# A minibinder against the dual adapter for phosphotyrosine and 3-phosphotyrosine and 3-phosphoinositide-like isoform X3

The binder covers a surface made of loops and short helical stretches, where histidines, phenylalanines and prolines lie beside a run of mostly charged residues. This surface belongs to the dual adapter for phosphotyrosine and 3-phosphotyrosine and 3-phosphoinositide-like isoform X3 of *Liolophura japonica*, and the sequence used may be a single domain of that protein. All structures and outcomes here are computational predictions, untested by experiment.

Target: MYISSSLVDSQQSILWHSVSPEISSYVWFHGDLNREESQAKLLSRHKDGMYVVRNSSHQSFRYCLSVYFSTKVYHIPIRMEDGMFSLGDKRHHNPNFSCVPDLIAHFQQFPLFLKRDKSLQTNLLLALPK

Starting binder: MSAEEFYERLKENFFEVLRELYRRVVEASEERRRRRGGGGDDDEDDEEMRLFMAVYNTMTSILKALRRILLQ

The binder has 72 residues, forming two helices joined by an acidic loop. Below, residues numbered 91 or higher are the target's, and all others are the binder's. Each trial is compared with the parent, meaning the best design so far.

## Trial 1: Tyr22His and Met49Thr

Tyr22, in helix 1, lies against the target's Phe113 and Lys118 and hydrogen bonds to the backbone of Leu114 and Lys115. Met49, in helix 2, rests on Lys115. With both replaced, predicted affinity is essentially unchanged, and the starting design remains the parent. His22 keeps the Phe113 contact and the Leu114 bond, while Thr49 touches His92 and Lys115. New contacts from Leu18 to Phe113 and a salt bridge from Asp42 to Arg116 may offset the losses.

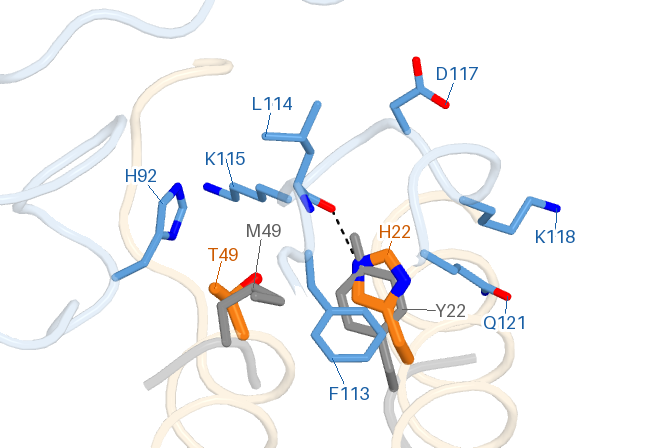
Tyr22His and Met49Thr near target His92, Phe113, Leu114 and Lys115, with old side chains in gray, new ones in orange and target residues in blue. Each close-up shows one of several predicted models, with close polar atoms joined by dashes; the text counts only contacts that most of the models share.

## Trial 2: Val26Tyr and Asn57Tyr

Val26 in helix 1 grazes Lys118, and Asn57 in helix 2 lightly touches His93 and Pro95. Predicted affinity decreases sharply, and the pair is dropped. The variant has no reliable binding pose, so its contacts cannot be read. There may be too little room for a tyrosine at one or both sites, but the effects cannot be separated.

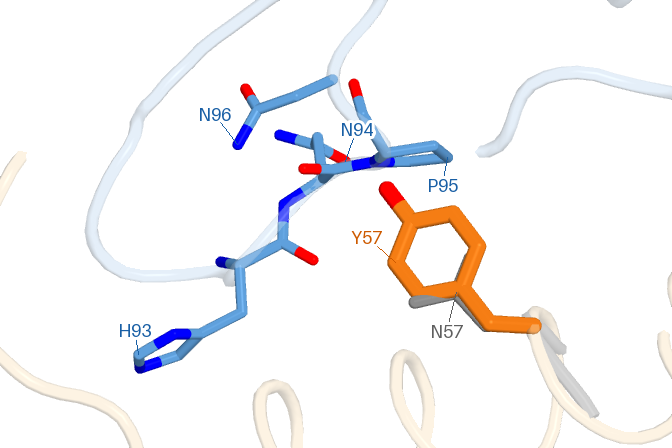
Asn57Tyr, with the variant superimposed on the parent's pose, beside target His93, Asn94 and Pro95.

## Trial 3: Tyr22Glu

Glutamate replaces the tyrosine that contacts Phe113, Lys118 and the Leu114–Lys115 backbone. Predicted affinity decreases, so Tyr22 stays. Glu22 retains only the Phe113 contact and forms no salt bridge with the nearby lysines. A carboxylate is costly to strip of water and probably covers Phe113 less well than a ring does.

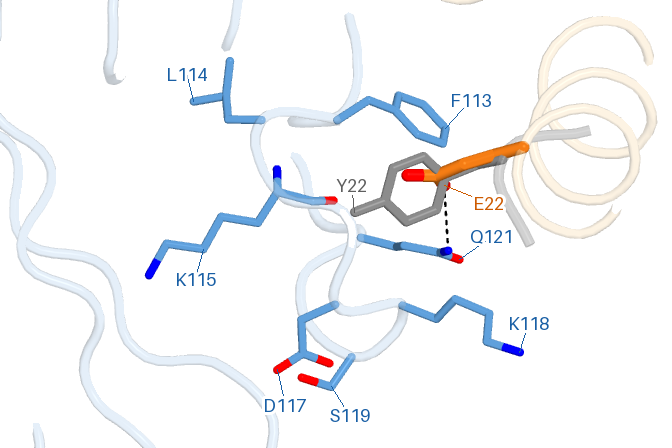
Tyr22Glu among target Phe113, Leu114, Lys115 and Lys118.

## Trial 4: Met49Phe

Met49 touches only Lys115. With phenylalanine here, predicted affinity increases, and the variant becomes the parent. Phe49 contacts His92, His93, Leu114 and Lys115; elsewhere, Asp43 forms a salt bridge with Arg91 and Met53 reaches Asn94. The broad, rigid ring likely fills the space between two stretches of target chain more fully than methionine or threonine.

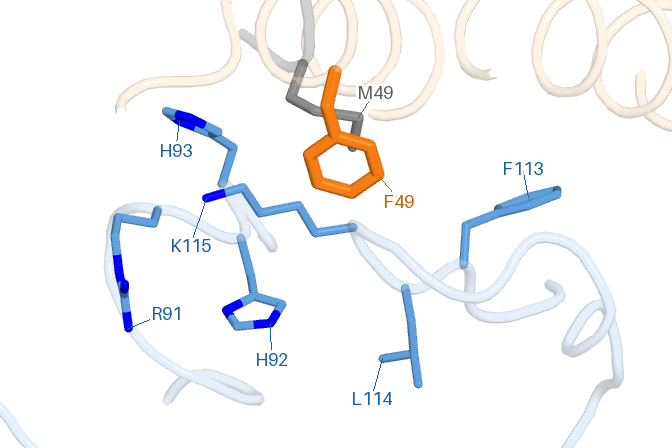
Met49Phe with target His92, His93, Leu114 and Lys115.

## Trial 5: Glu30Ser

In this parent, Glu30 of helix 1 only brushes Lys118. Shortening it leaves predicted affinity about level, and the substitution is not kept. Ser30 has no lasting target contact, while Tyr22 gains a hydrogen bond to the Asp117 backbone. The glutamate seems to contribute little.

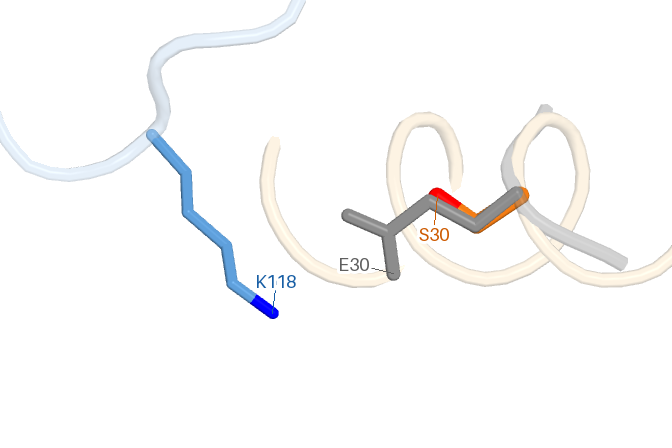
Glu30Ser near target Lys118.

## Trial 6: Phe15Ile and Arg19Glu

Both positions are in helix 1, where Phe15 sits against Phe110 and Pro111, and Arg19 against Phe113 and Gln121. The pair increases predicted affinity, and both substitutions enter the parent. Ile15 touches only Pro111, and Glu19 only Phe113. These reduced contacts do not explain the gain, and this trial alone cannot assign it to either substitution.

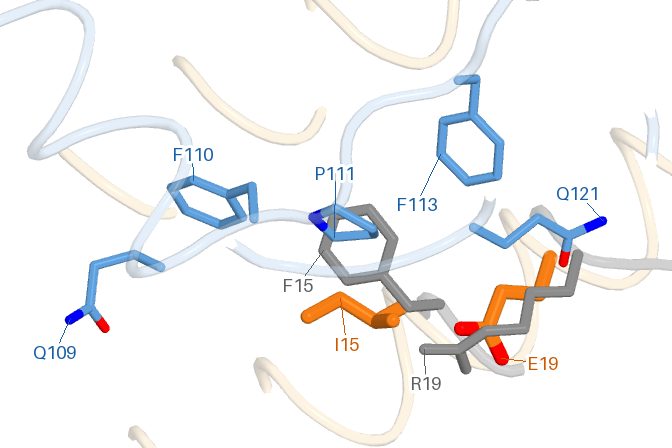
Phe15Ile and Arg19Glu beside target Phe110, Pro111, Phe113 and Gln121.

## Trial 7: Glu19Arg

Glu19, which lies on Phe113, returns to arginine while Ile15 stays. No appreciable change in predicted affinity follows, so the parent keeps Glu19. Arg19 contacts Pro111 and Gln121 and hydrogen bonds to the Gln121 backbone. Since either charge serves, Ile15 is the likelier source of the gain in trial 6.

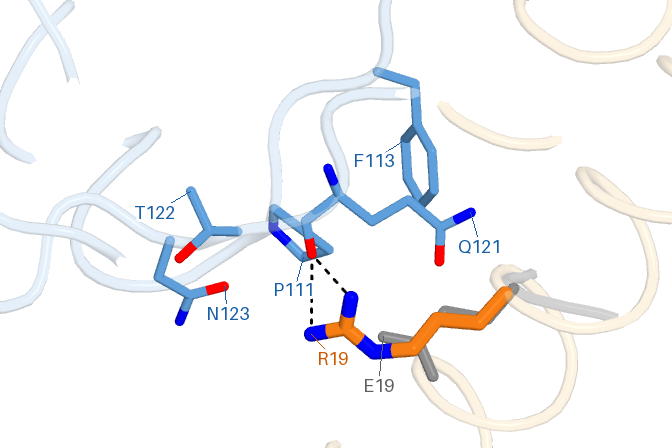
Glu19Arg near target Pro111, Phe113 and Gln121.

## Trial 8: Tyr22His

Histidine is now tried alone at position 22, where tyrosine contacts Phe113 and Lys118 and bonds to the Leu114 backbone. Predicted affinity holds steady, and the parent is retained. His22 preserves the Phe113 contact and the backbone bond. Leu18 reaches Phe113 and Glu27 pairs with Lys118, while Phe49 loses His93. A smaller ring apparently suffices, perhaps helped by its neighbours.

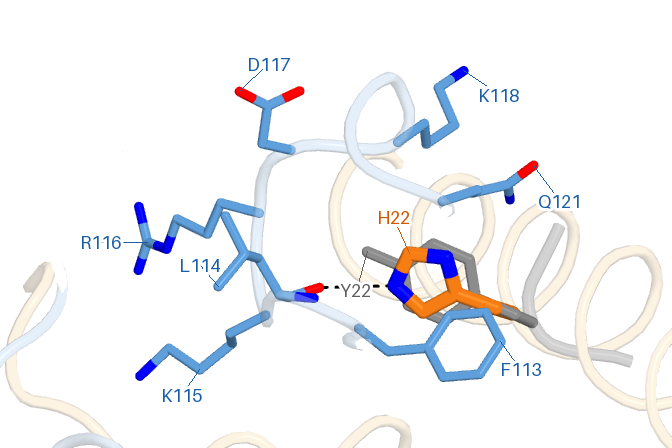
Tyr22His with target Phe113, Leu114 and Lys118.

## Trial 9: Asp42Glu

Asp42, in the binder's loop, makes glancing contact with Arg91 and Lys115. Lengthening it has little effect on predicted affinity and is not carried forward. Glu42 finds no stable partner, Asp46 forms a salt bridge with Lys115, and Phe49 loses Leu114. The loop is probably flexible enough to exchange one weak interaction for another.

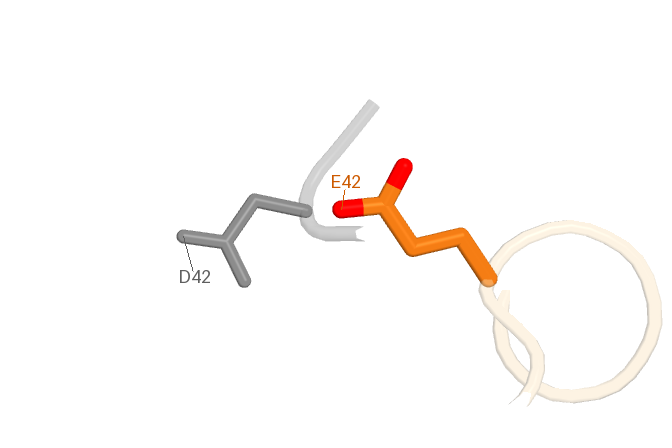
Asp42Glu, with the parent superimposed on the variant's pose and no target residue close enough to draw.

## Trial 10: Val17Trp and Asp43Glu

Val17 in helix 1 has no persistent target contact, and Asp43 in the loop skims Arg91 and Arg116. Predicted affinity stays about the same, and neither substitution is adopted. Trp17 also stays off the target, while Glu43 forms a salt bridge with Arg91. Such a bridge may be worth little if it is exposed to water.

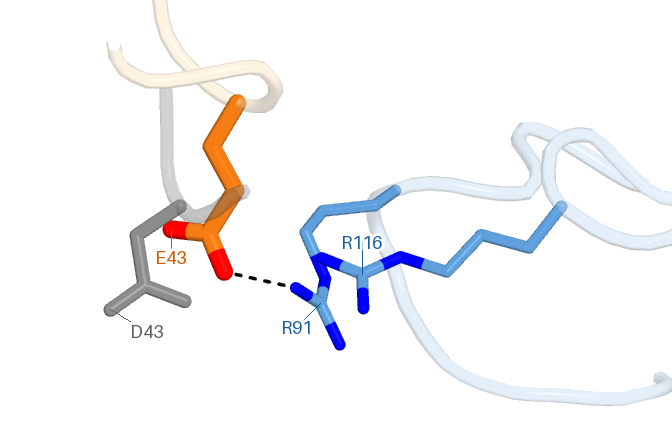
Asp43Glu near target Arg91 and Arg116.

## Trial 11: Arg50Leu

Arg50, in helix 2, leans on His93. Leucine gives much the same predicted affinity, so arginine stays. Leu50 touches both His92 and His93, but Phe49 loses His93, suggesting that packing is redistributed more than extended. Arg33 also no longer sits near the like-charged Arg116.

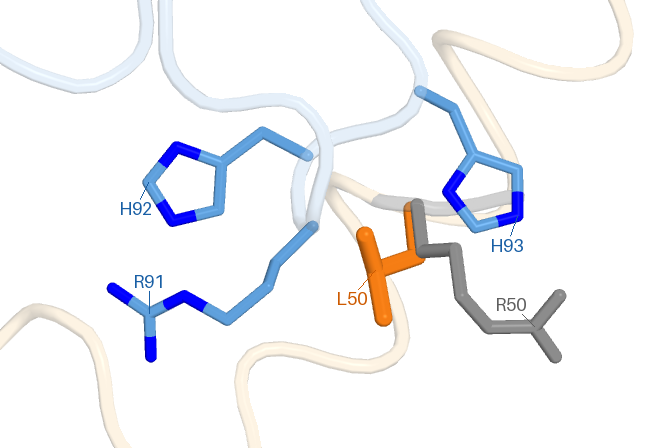
Arg50Leu beside target His92 and His93.

## Trial 12: Asp42Glu and Ala54Glu

Asp42 is at the fringe of Arg91 and Lys115, and Ala54 in helix 2 makes no steady target contact. The added negative charge leaves predicted affinity roughly where it was, and the parent stands. Glu42 grazes Arg116, Glu54 finds no partner, and Asp46 again pairs with Lys115. Both new carboxylates probably remain largely in water.

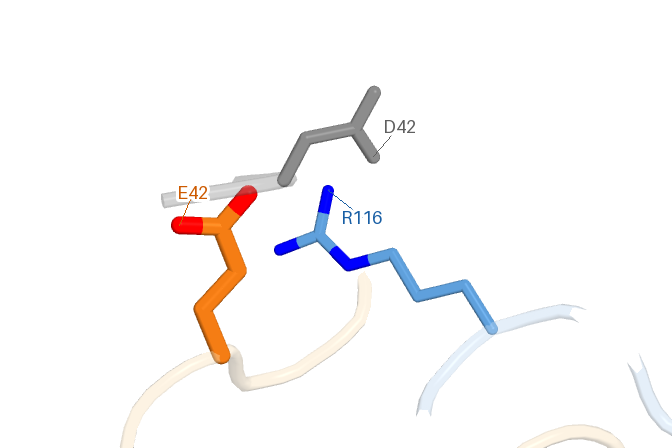
Asp42Glu near target Arg116, with the parent superimposed on the variant's pose.

## Trial 13: Glu19Trp and Glu27Trp

In helix 1, Glu19 rests on Phe113 and Glu27 just reaches Lys118. Predicted affinity hardly moves, and both glutamates stay. Trp19 spreads across Pro111, Phe113 and Gln121, Trp27 has no regular contact, and Asp43 gains a backbone hydrogen bond with Lys115. Position 19 seems to be a permissive edge site, though opposing effects of the two tryptophans cannot be excluded.

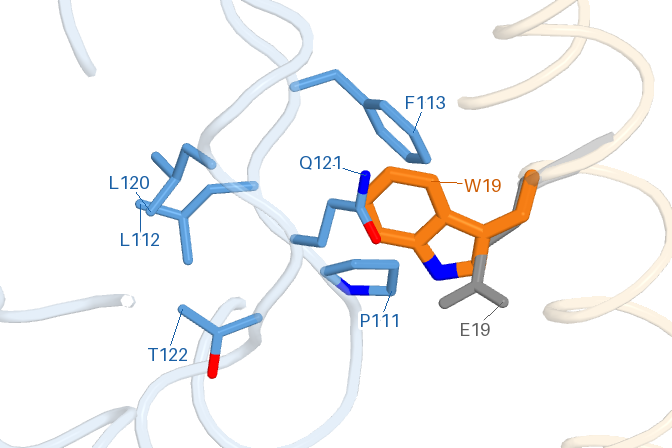
Glu19Trp with target Pro111, Phe113 and Gln121.

## Trial 14: Arg33Asn

Arg33, in helix 1, places its positive charge near the target's Arg116. With neutral asparagine, predicted affinity is about equal to the parent's, and the substitution is set aside. Asn33 has no consistent target contact. The repulsion it removes is probably weak and screened by water.

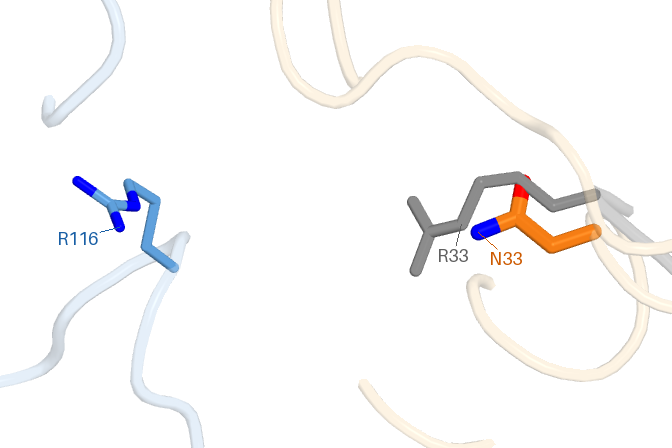
Arg33Asn near target Arg116.

## Trial 15: Arg33Thr

Threonine now replaces the same arginine near Arg116. Predicted affinity shows no real change, and Arg33 remains. Like asparagine, Thr33 does not engage the target, which supports the view that this pairing of like charges costs little.

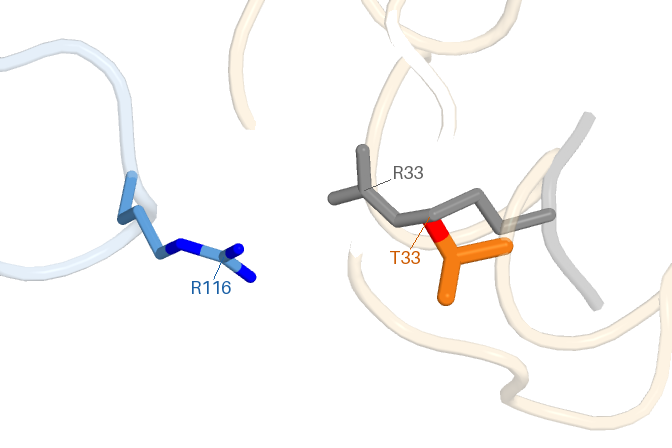
Arg33Thr near target Arg116.

## Trial 16: Tyr22Phe

This substitution removes the hydroxyl from Tyr22, which contacts Phe113 and Lys118 and bonds to the Leu114 backbone. Predicted affinity is comparable, and the parent keeps tyrosine. Phe22 lies against Phe113, Lys118 and Gln121 without the hydrogen bond. Leu18 gains Phe113, Lys11 bonds to the Gln109 backbone and Asp46 pairs with Lys115. Meanwhile Phe49 loses His93, Met53 loses Asn94, and Arg33 parts from Arg116. Taken with the histidine and glutamate variants, this suggests that the ring matters more than the hydrogen bond.

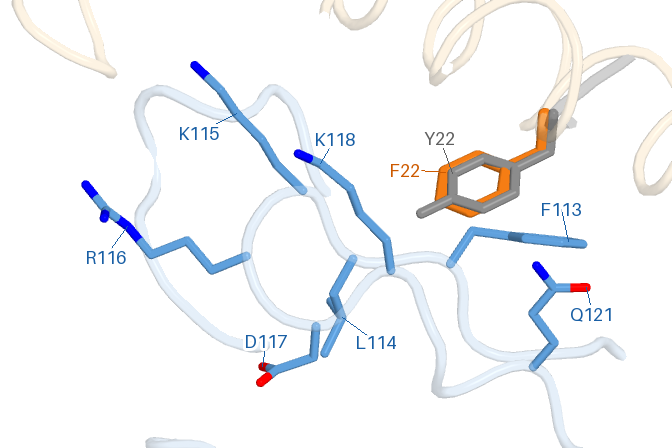
Tyr22Phe among target Phe113, Leu114, Lys118 and Gln121.

## Trial 17: Glu30Gln

In the current parent, Glu30 forms a salt bridge with Lys118. Neutralizing it makes little difference to predicted affinity, and glutamate is retained. Gln30 only brushes Lys118, and Arg33 is no longer close to Arg116. As with serine earlier, the charge at position 30 appears dispensable.

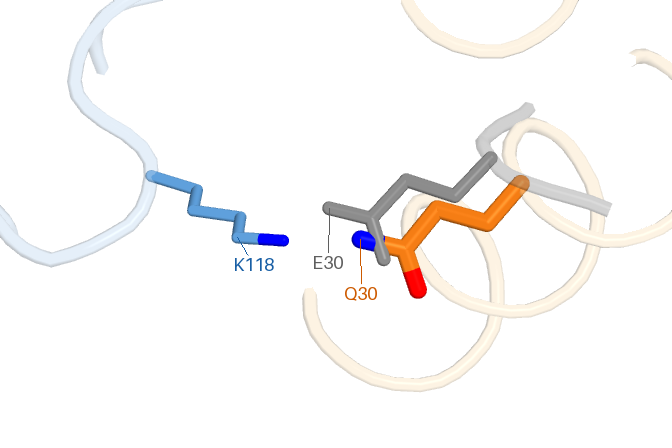
Glu30Gln near target Lys118.

## The final design

The best design overall is the one from trial 6, carrying Phe15Ile, Arg19Glu and Met49Phe. Its predicted affinity is far higher than the starting design's, and its interface is modelled with confidence.

Final binder: MSAEEFYERLKENFIEVLEELYRRVVEASEERRRRRGGGGDDDEDDEEFRLFMAVYNTMTSILKALRRILLQ

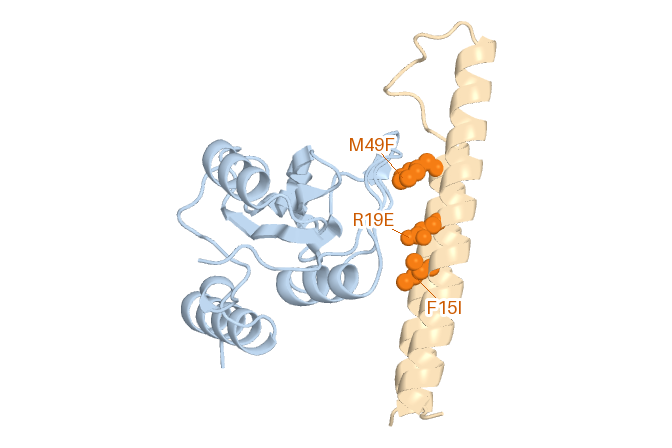
The whole final complex, with the target in pale blue, the binder in pale orange and the side chains that differ from the start as orange spheres.

## What this target wants from a binder

The predictions favor packing against the target's rings and nonpolar side chains. Binder position 49 does best with phenylalanine, spanning His92, His93, Leu114 and Lys115. Position 22 needs a ring against Phe113, with tyrosine, histidine and phenylalanine performing alike. At position 15, isoleucine against Pro111 appears preferable to phenylalanine, for reasons the contacts do not reveal.

The rest of the modelled interface comes mostly from helix 2. Phe52 and Tyr56 cover Phe113, while Thr60, Leu63 and Lys64 join Lys11 of helix 1 around Phe110. Tyr56 and Lys64 hydrogen bond to His106, and Met53 and Asn57 meet the stretch from His93 to Pro95. Apart from Asn57, these positions are never varied, so their preferences are unknown.

The predictions argue against glutamate at position 22 and against tyrosines at 26 and 57 together. Positions 19, 30, 33, 42 and 50 tolerate the alternatives tried, and adjusting charges opposite the target's Arg91, Arg116 and Lys118 brings no clear predicted benefit.